# Minibinder design against a bacterial peroxiredoxin

The target was a bacterial thioredoxin-dependent peroxiredoxin, an enzyme that reduces peroxides.

Target sequence: MLNENQKCPDIQLDNQNGECVSFSDYLGKKIVLYIYPKDDTPGCTIEAQEFSALLEKFQEKNTHIFGLSKDSTKKHESFCKKYNLSVDLLSDPEGELIDALGAWQEKNMYGRKYMGIVRTTYLLNEEGKVEKIWEKVKAKGHAQEILDYIS

Starting binder, 64 residues: GIEEEIEKIKQEIYDNMDDIQELIENLIEELKKAEGEGKEEIIEQIIRLIKILIILDKILDILD

Structure prediction before any mutation:
């Protein structure tokens, strides 16, 4: 994990529309970056739907939302179309940013150990520095939890 | 109340299904690279995980 007040790495990634996103383009705004395991899975779908439903309220708080996973831009595009999602989804197929943010960890499924994405959310302040981290997040209710924190 | 407890169970199932599907996809990628007897063990793991997903989906139907 990064530390509080640490500058988030400015690793450029493509979103669901194939657009290159740089975090430096969002200076002056807060960023919620929620990191999730896999598109089109039950919990990740709930999380994306809840962030999409609250998007206007986040915008009222000068806050932009990015989802982040290893899924391709094509999978992100299909995911957004299937569930009519309005949230921005970033593709990190090599896991460079996900790993730099400490979300690529050893997981345990009933004694079976494997590497995977631990659901993690970063709040970046208007200078692109870490304000708060939520670790080992449960999907349902999380978007409202973040909104309550910044409100 | 009992509805709140059922919802907690559902959310644990959803989170587990996310993790299982992530693991299955990783194992499929390993399978594409594997040769020989290593393939059989990976296939068995994938099949067991699919069976778990089927059971979890049936439990979700019961809880609705």
């Amino acid at each position: 994990m990064l530390n509080e007040n640490q500058k988030c790495p400015d690793i450029q990634l493509d979103n669901q529309n194939g657009e290159c996103v740089s975090f430096s383009d969002y200076l002056g705004k807060k960023i919620v970056l929620y990191i999730y395991p896999k598109d089109d899975t039950p919990g990740c779908t709930i999380e994306a739907q809840e962030f999409s439903a609250l998007l206007e309220k986040f915008q009222e708080k000068n806050t932009h939302i990015f989802g982040l996973s290893k899924d391709s831009t094509k999978k992100h595009e299909s995911f957004c179309k299937k569930y009519n999602l309005s949230v921005d989804l970033l593709s990190d197929p090599e896991g460079e940013l996900i790993d730099a943010l400490g979300a690529w960890q050893e997981k345990n499924m009933y004694g079976r150990k494997y590497m995977g994405i631990v659901r993690t959310t970063y709040l970046l302040n208007e200078e692109g520095k870490v304000e708060k981290i939520w670790e080992k997040v449960k999907a349902k209710g999380h978007a409202q939890e973040i909104l309550d924190y910044i409100s | 109340g009992i509805e709140e407890e059922i919802e907690k169970i559902k959310q644990e199932i959803y989170d587990n299904m996310d993790d299982i599907q992530e693991l299955i996809e990783n194992l499929i990628e390993e399978l594409k690279k594997a040769e020989g007897e290593g393939k059989e063990e990976i296939i068995e793991q994938i099949i067991r995980l699919i069976k778990i997903l089927i059971i979890l989906d049936k439990i979700l139907d019961i809880l609705d």

The target's site took in the region from P37 to I46, nearby K75, the strands and loops from W104 to R119, and the loop from K138 to K140. The starting binder lay against it with its first helix. All structures and binding effects here were computed, not measured, and may be mistaken.

Mutations always refer to the binder, and the residues they touched belong to the target. Each design was made from the running best and compared with it, beginning with the starting binder.

## 1. D15N and I20Y

Binder D15 formed salt bridges with target R119 and K138, and I20 rested on M109. The pair of mutations was predicted to be harmful. N15 only grazed R119, K138 and A139, while Y20 still met M109. Losing an acid beside basic residues was a plausible cause.

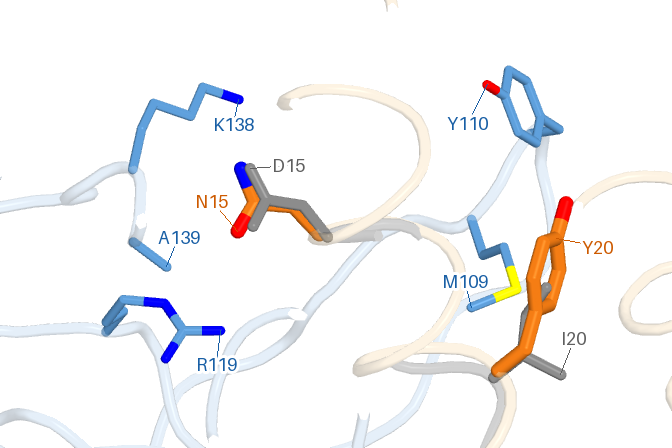
D15N and I20Y near target R119, K138 and M109, with old side chains gray, new ones orange and target residues blue. Here and below, any dashes link polar atoms that lie close in one sampled model; the text counts only contacts that most of the models share.

## 2. Y14F, N16F and E22D

Binder Y14 lay on target P42 and I46, and N16 brushed M109 and Y110. E22 paired with K107, touched G116 and hydrogen-bonded to the I117 backbone. This design was predicted to be very damaging. The binder shifted, putting F14 on R112 and Y114, F16 on T41 and P42, and D22 beside K138. The added aromatic surface may have encouraged a different, poorer fit.

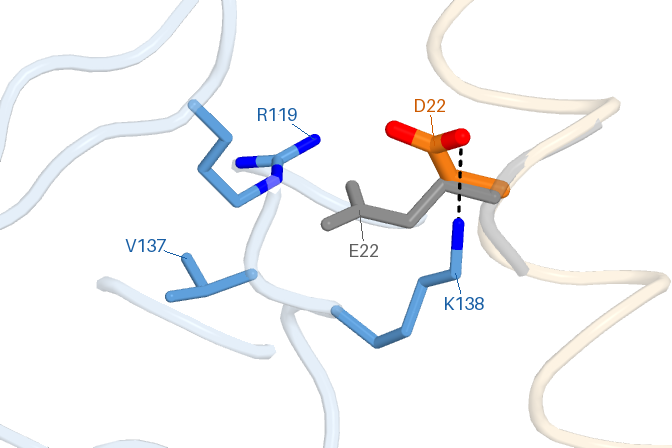
E22D near target R119 and K138, with the old binder laid onto the new pose.

## 3. E22K and L23M

Binder E22 held its salt bridge to target K107, and L23 leaned on R112 and Y114. Mutating both was predicted to be highly harmful, and the binder could not be placed reliably. A lysine facing K107 would probably be repelled.

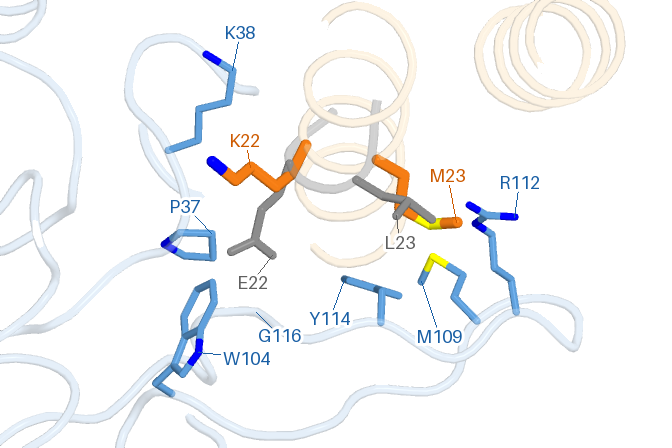
E22K and L23M near target M109, R112 and Y114.

## 4. M17N, D18N and L23I

Binder M17 touched target P42, and L23 touched R112 and Y114. D18 hydrogen-bonded to T41 and the backbone of G43 and C44, and paired with R119. The combination was predicted to be severely damaging, leaving no trustworthy pose. Backbone NH groups at the start of a helix suit a carboxylate, which made neutral N18 a suspect.

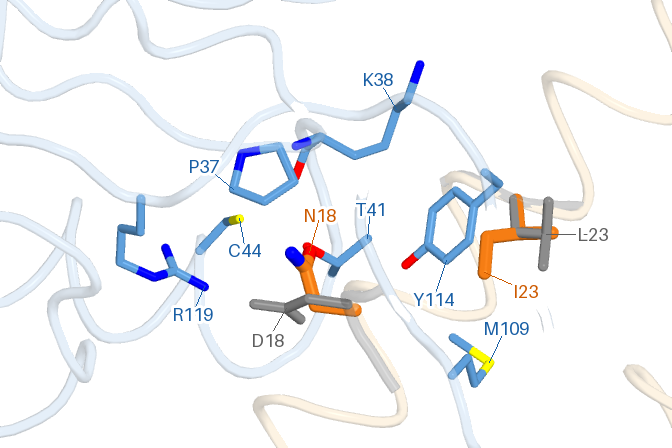
D18N and L23I near target T41, C44 and Y114, laid onto the earlier pose.

## 5. D18R, D19V and Q21Y

Binder D18 sat between target T41, C44 and R119, D19 paired with K107, and Q21 touched T41. These mutations were predicted to be very harmful. In a different pose, R18 met P37 close to the like-charged R119, V19 lay on T41 and P42, and Y21 reached M109 and Y110. Removing two acids probably undid the original alignment.

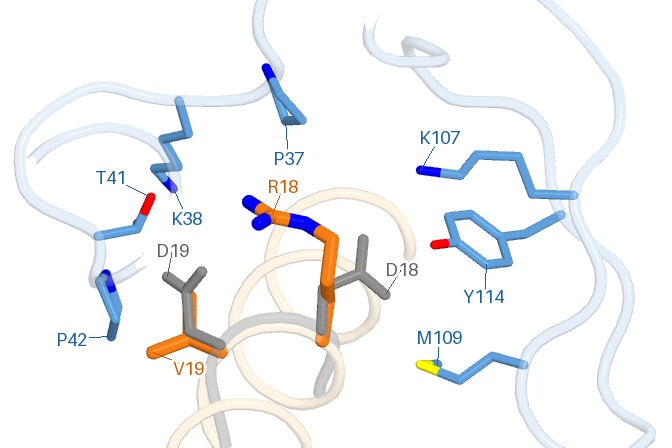
D18R and D19V near target P37, T41 and P42, with the old binder laid onto the new pose.

## 6. Q11N and Y14R

Binder Q11 touched target K140, and Y14 covered P42 and I46. This design was predicted to be advantageous and became the running best. N11 and R14 kept the same partners, while binder E7 lost contact with K140. The contacts did not explain the gain, and neither mutation was tested alone.

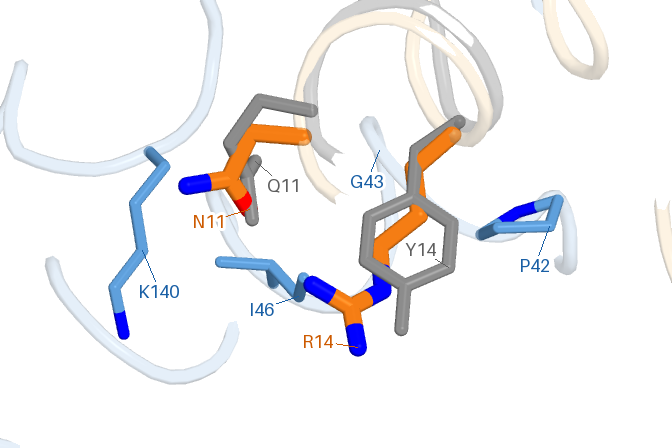
Y14R and Q11N near target P42, I46 and K140.

## 7. E12W, E22D and E25D

Binder E12 paired with target K138, E22 with K107, and E25 with K38 and K75. The three mutations were predicted to be strongly damaging. W12 found no stable partner, D22 lost its salt bridge and I117 hydrogen bond, and D25 kept only K38. Aspartate preserved the charge but apparently lacked glutamate's reach.

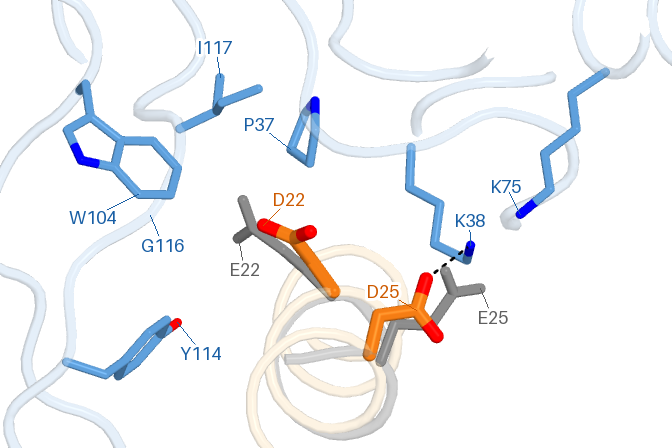
E22D and E25D near target K38, K75 and I117.

## 8. D15K, D19Y and E25W

Binder D15, D19 and E25 formed salt bridges with target R119, K107 and the K38/K75 pair, respectively. Replacing all three was predicted to be very harmful, and no dependable pose emerged. The binder had probably given up too much negative charge for this basic surface.

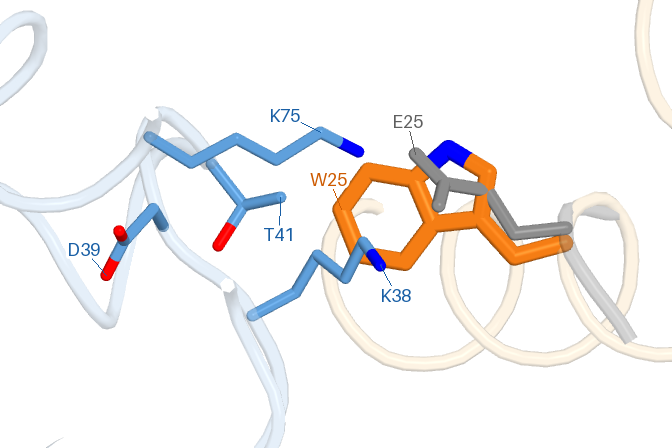
E25W near target K38 and K75, laid onto the earlier pose.

## 9. R14E, D15S and E25Y

Binder R14 lay across target P42 and I46, D15 paired with R119, and E25 with K38 and K75. The result was predicted to be highly damaging. E14 touched only P42, S15 had no lasting contact, and Y25 merely leaned on K38. New links from binder E7 to K140 and N16 to Y110 seemingly could not offset the lost salt bridges.

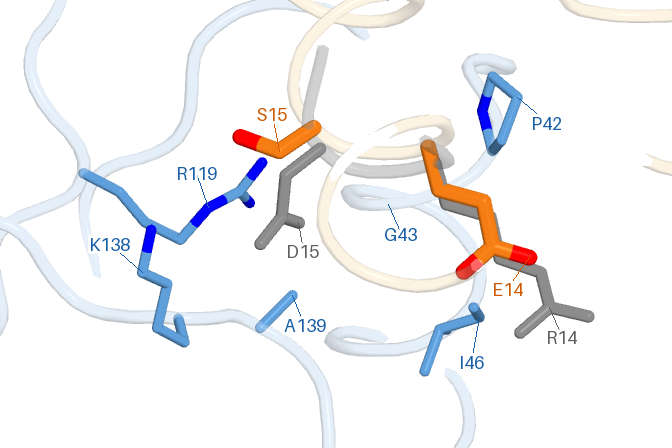
R14E and D15S near target P42, I46 and R119.

## 10. R14M, L23Y and L49R

Binder R14 touched target P42 and I46, and L23 lay among M109, R112 and Y114. L49, in the second helix, skimmed M109. Together the mutations were predicted to be harmful. M14 and Y23 kept the same neighbors, but R49 came near R112, suggesting charge repulsion.

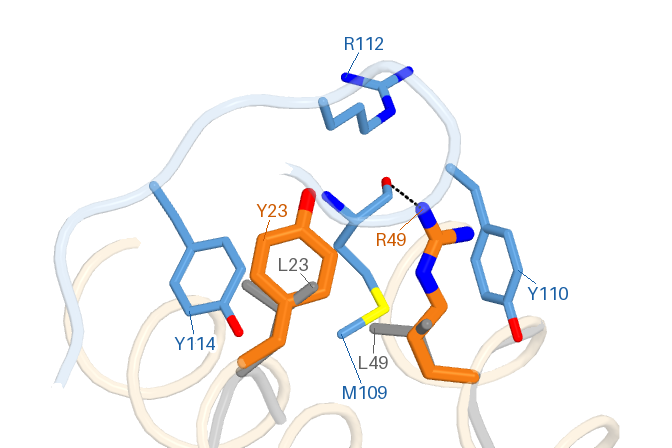
L23Y and L49R near target M109, R112 and Y114.

## 11. R14W, E25S and K58E

Binder R14 covered target P42 and I46, E25 bridged K38 and K75, and K58 had no regular partner. This set was predicted to be damaging. W14 additionally reached K140, S25 hydrogen-bonded to K38, and E58 remained unengaged. Losing the salt bridges at position 25 may have outweighed the added contacts around K140.

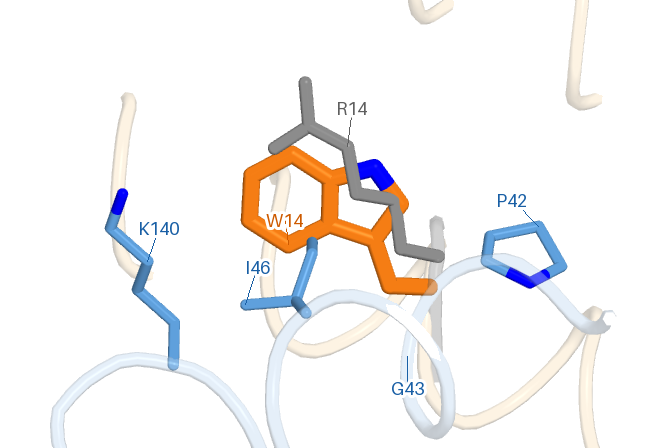
R14W near target P42, I46 and K140.

## 12. D15N, D18W and I20A

Binder D15 and D18 both paired with target R119, D18 also bonded to T41, G43 and C44, and I20 touched M109. The design was predicted to be severely harmful, with no credible placement. Tryptophan was probably too bulky for the polar niche of D18, and R119 lost both acidic partners.

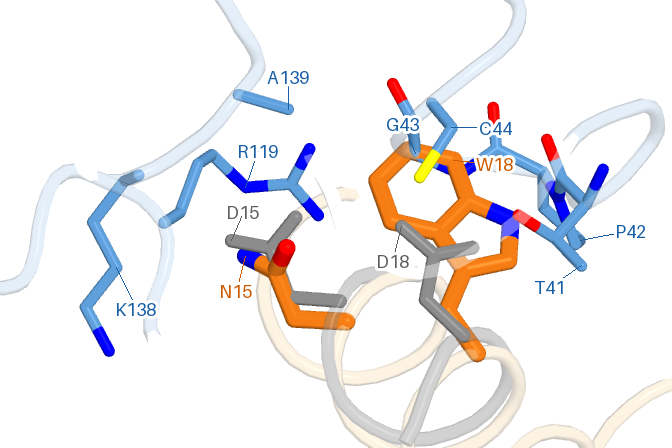
D18W and D15N near target T41, C44 and R119, laid onto the earlier pose.

## 13. D19Y and E25I

Binder D19 paired with target K107, and E25 with K38 and K75. Exchanging both was predicted to be damaging. Y19 packed against P37, K107 and M109 and hydrogen-bonded to the R119 backbone, while I25 hardly reached K38. The new packing apparently did not repay the lost charge pairing.

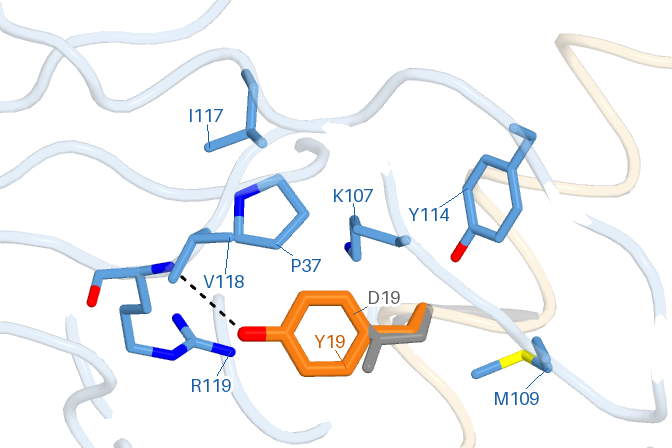
D19Y near target P37, K107, M109 and R119.

## 14. D15N, I20V and E22R

Binder D15 paired with target R119, I20 rested on M109, and E22 engaged K107 and the I117 backbone. These changes were predicted to be very damaging, and the pose became uncertain. As with E22K, a positive charge near K107 was a likely contributor.

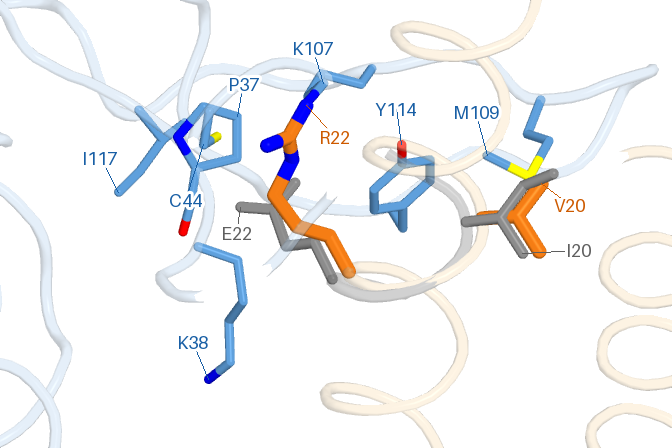
E22R and I20V near target K107, M109 and I117, laid onto the earlier pose.

## 15. D18N and E25M

Binder D18 linked target T41, G43, C44 and R119, while E25 linked K38 and K75. The two mutations were predicted to be highly harmful, again without a reliable pose. Asparagine is close to aspartate in size, so charge seemed to matter at position 18, although E25M also removed an acid.

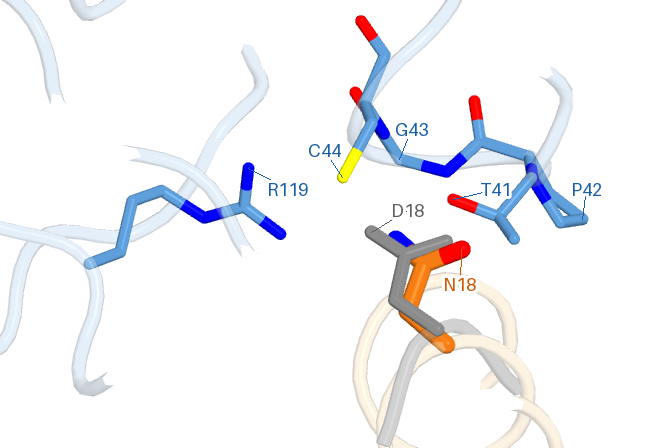
D18N near target T41, G43, C44 and R119, laid onto the earlier pose.

## 16. N26I, R48F and I52V

Binder N26 hydrogen-bonded to the backbone of target M115, while R48 and I52 in the second helix had no consistent contacts. This design was predicted to be helpful, and it replaced the running best with Q11N and Y14R retained. I26 packed against Y114, and F48, V52 and the unchanged L49 gathered on Y110. Binder D15 gained a hydrogen bond to the A139 backbone, while E12 lost K138. Covering the tyrosines with nonpolar side chains probably helped, though no single mutation could be credited.

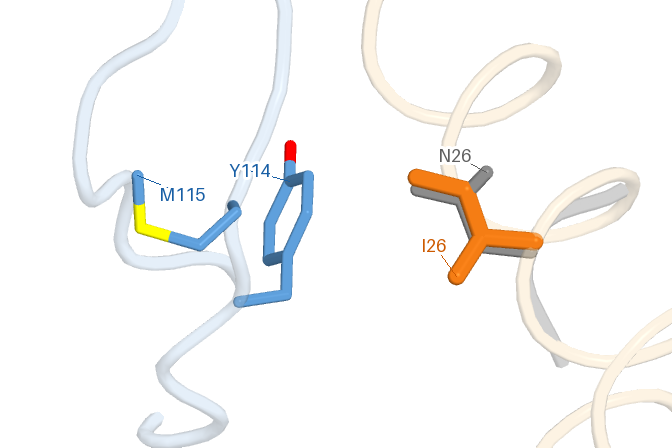
N26I near target Y114 and M115.

## 17. Q21Y and E22F

Binder Q21 touched target T41, and E22 contacted P37, K107, G116 and I117. The pair was predicted to be tolerated, with essentially no change, and was not carried forward. Y21 spread over K38, T41 and P42, and F22 lay against P37, W104, G116 and I117, while binder I26 left Y114. Aromatic packing may have made up for the lost salt bridge.

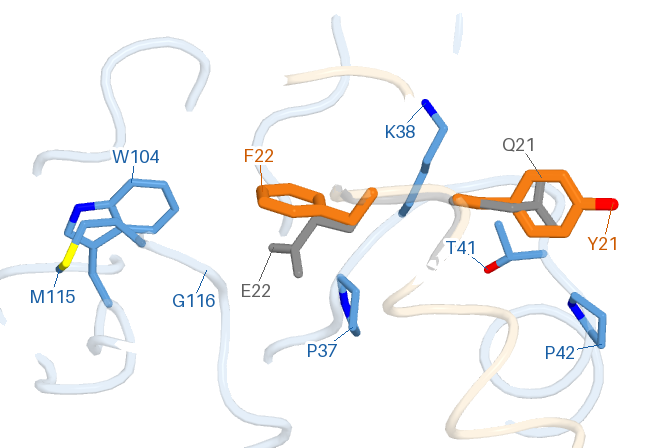
E22F and Q21Y near target P37, T41 and W104.

## 18. N11D, M17F and L23Y

Binder N11 touched target K140, M17 touched P42, and L23 met M109, R112 and Y114. This combination was predicted to be strongly harmful. D11 and F17 kept their partners, Y23 lost R112, and binder E12 regained K138. Such modest contact changes did not account for so large a loss.

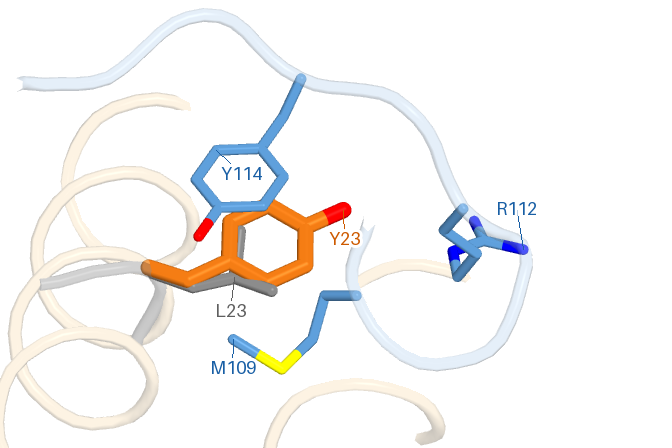
L23Y near target M109, R112 and Y114.

## 19. D15N, L27V and L49H

Binder D15 bonded to target R119 and the A139 backbone, L27 leaned on R112, and L49 on Y110. The mutations were predicted to be damaging. N15 hydrogen-bonded to both partners but lacked the salt bridge, and V27 and H49 only brushed their neighbors. Looser packing and the missing charge probably outweighed new contacts to K140.

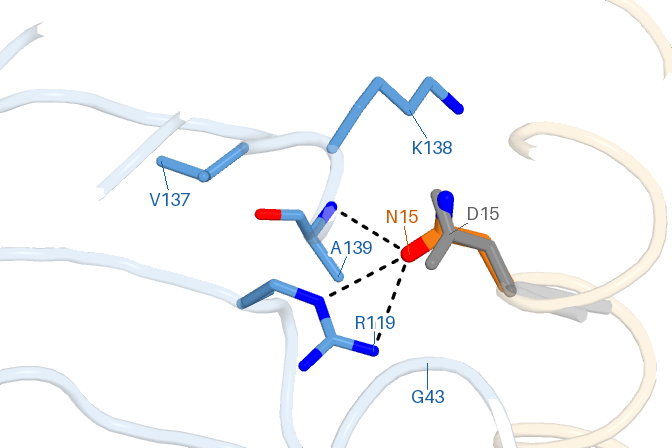
D15N near target R119, K138 and A139.

## The overall best design

Design 16 was the overall best, carrying Q11N, Y14R, N26I, R48F and I52V. It was predicted to be highly advantageous relative to the start, with a confidently modelled interface.

Final sequence: GIEEEIEKIKNEIRDNMDDIQELIEILIEELKKAEGEGKEEIIEQIIFLIKVLIILDKILDILD

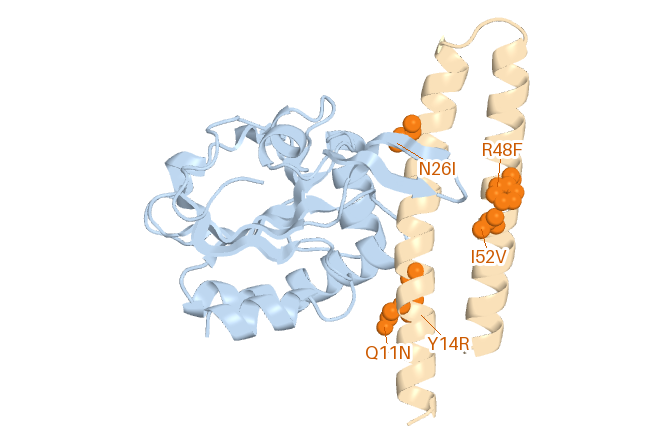
The final complex, with the target pale blue, the binder pale orange and side chains that differ from the start as orange spheres.

## What the target wants from a binder

The predictions favored an acidic first helix facing the target's basic residues. Binder D18 appeared central, bonding to target T41, G43, C44 and R119, and every design that replaced it lost the original pose. Around it, the favored arrangement placed D15 at R119, D19 at K107 and E25 between K38 and K75. Position 22 suited glutamate, or phenylalanine when accompanied by Y21.

The predictions also favored nonpolar cover: binder M17 on target P42, I20 and L23 on M109, I26 on Y114, and F48, L49 and V52 on Y110. Binder R14 lay over P42 and I46, N11 touched K140, and L27, E30 and Q45 met R112.

They disfavored positive charge at binder positions 15, 18, 22 and 49, shorter acids at 22 and 25, tyrosine at 23, and giving up several salt bridges at once. Every design combined mutations, so these preferences for individual positions remained inferences.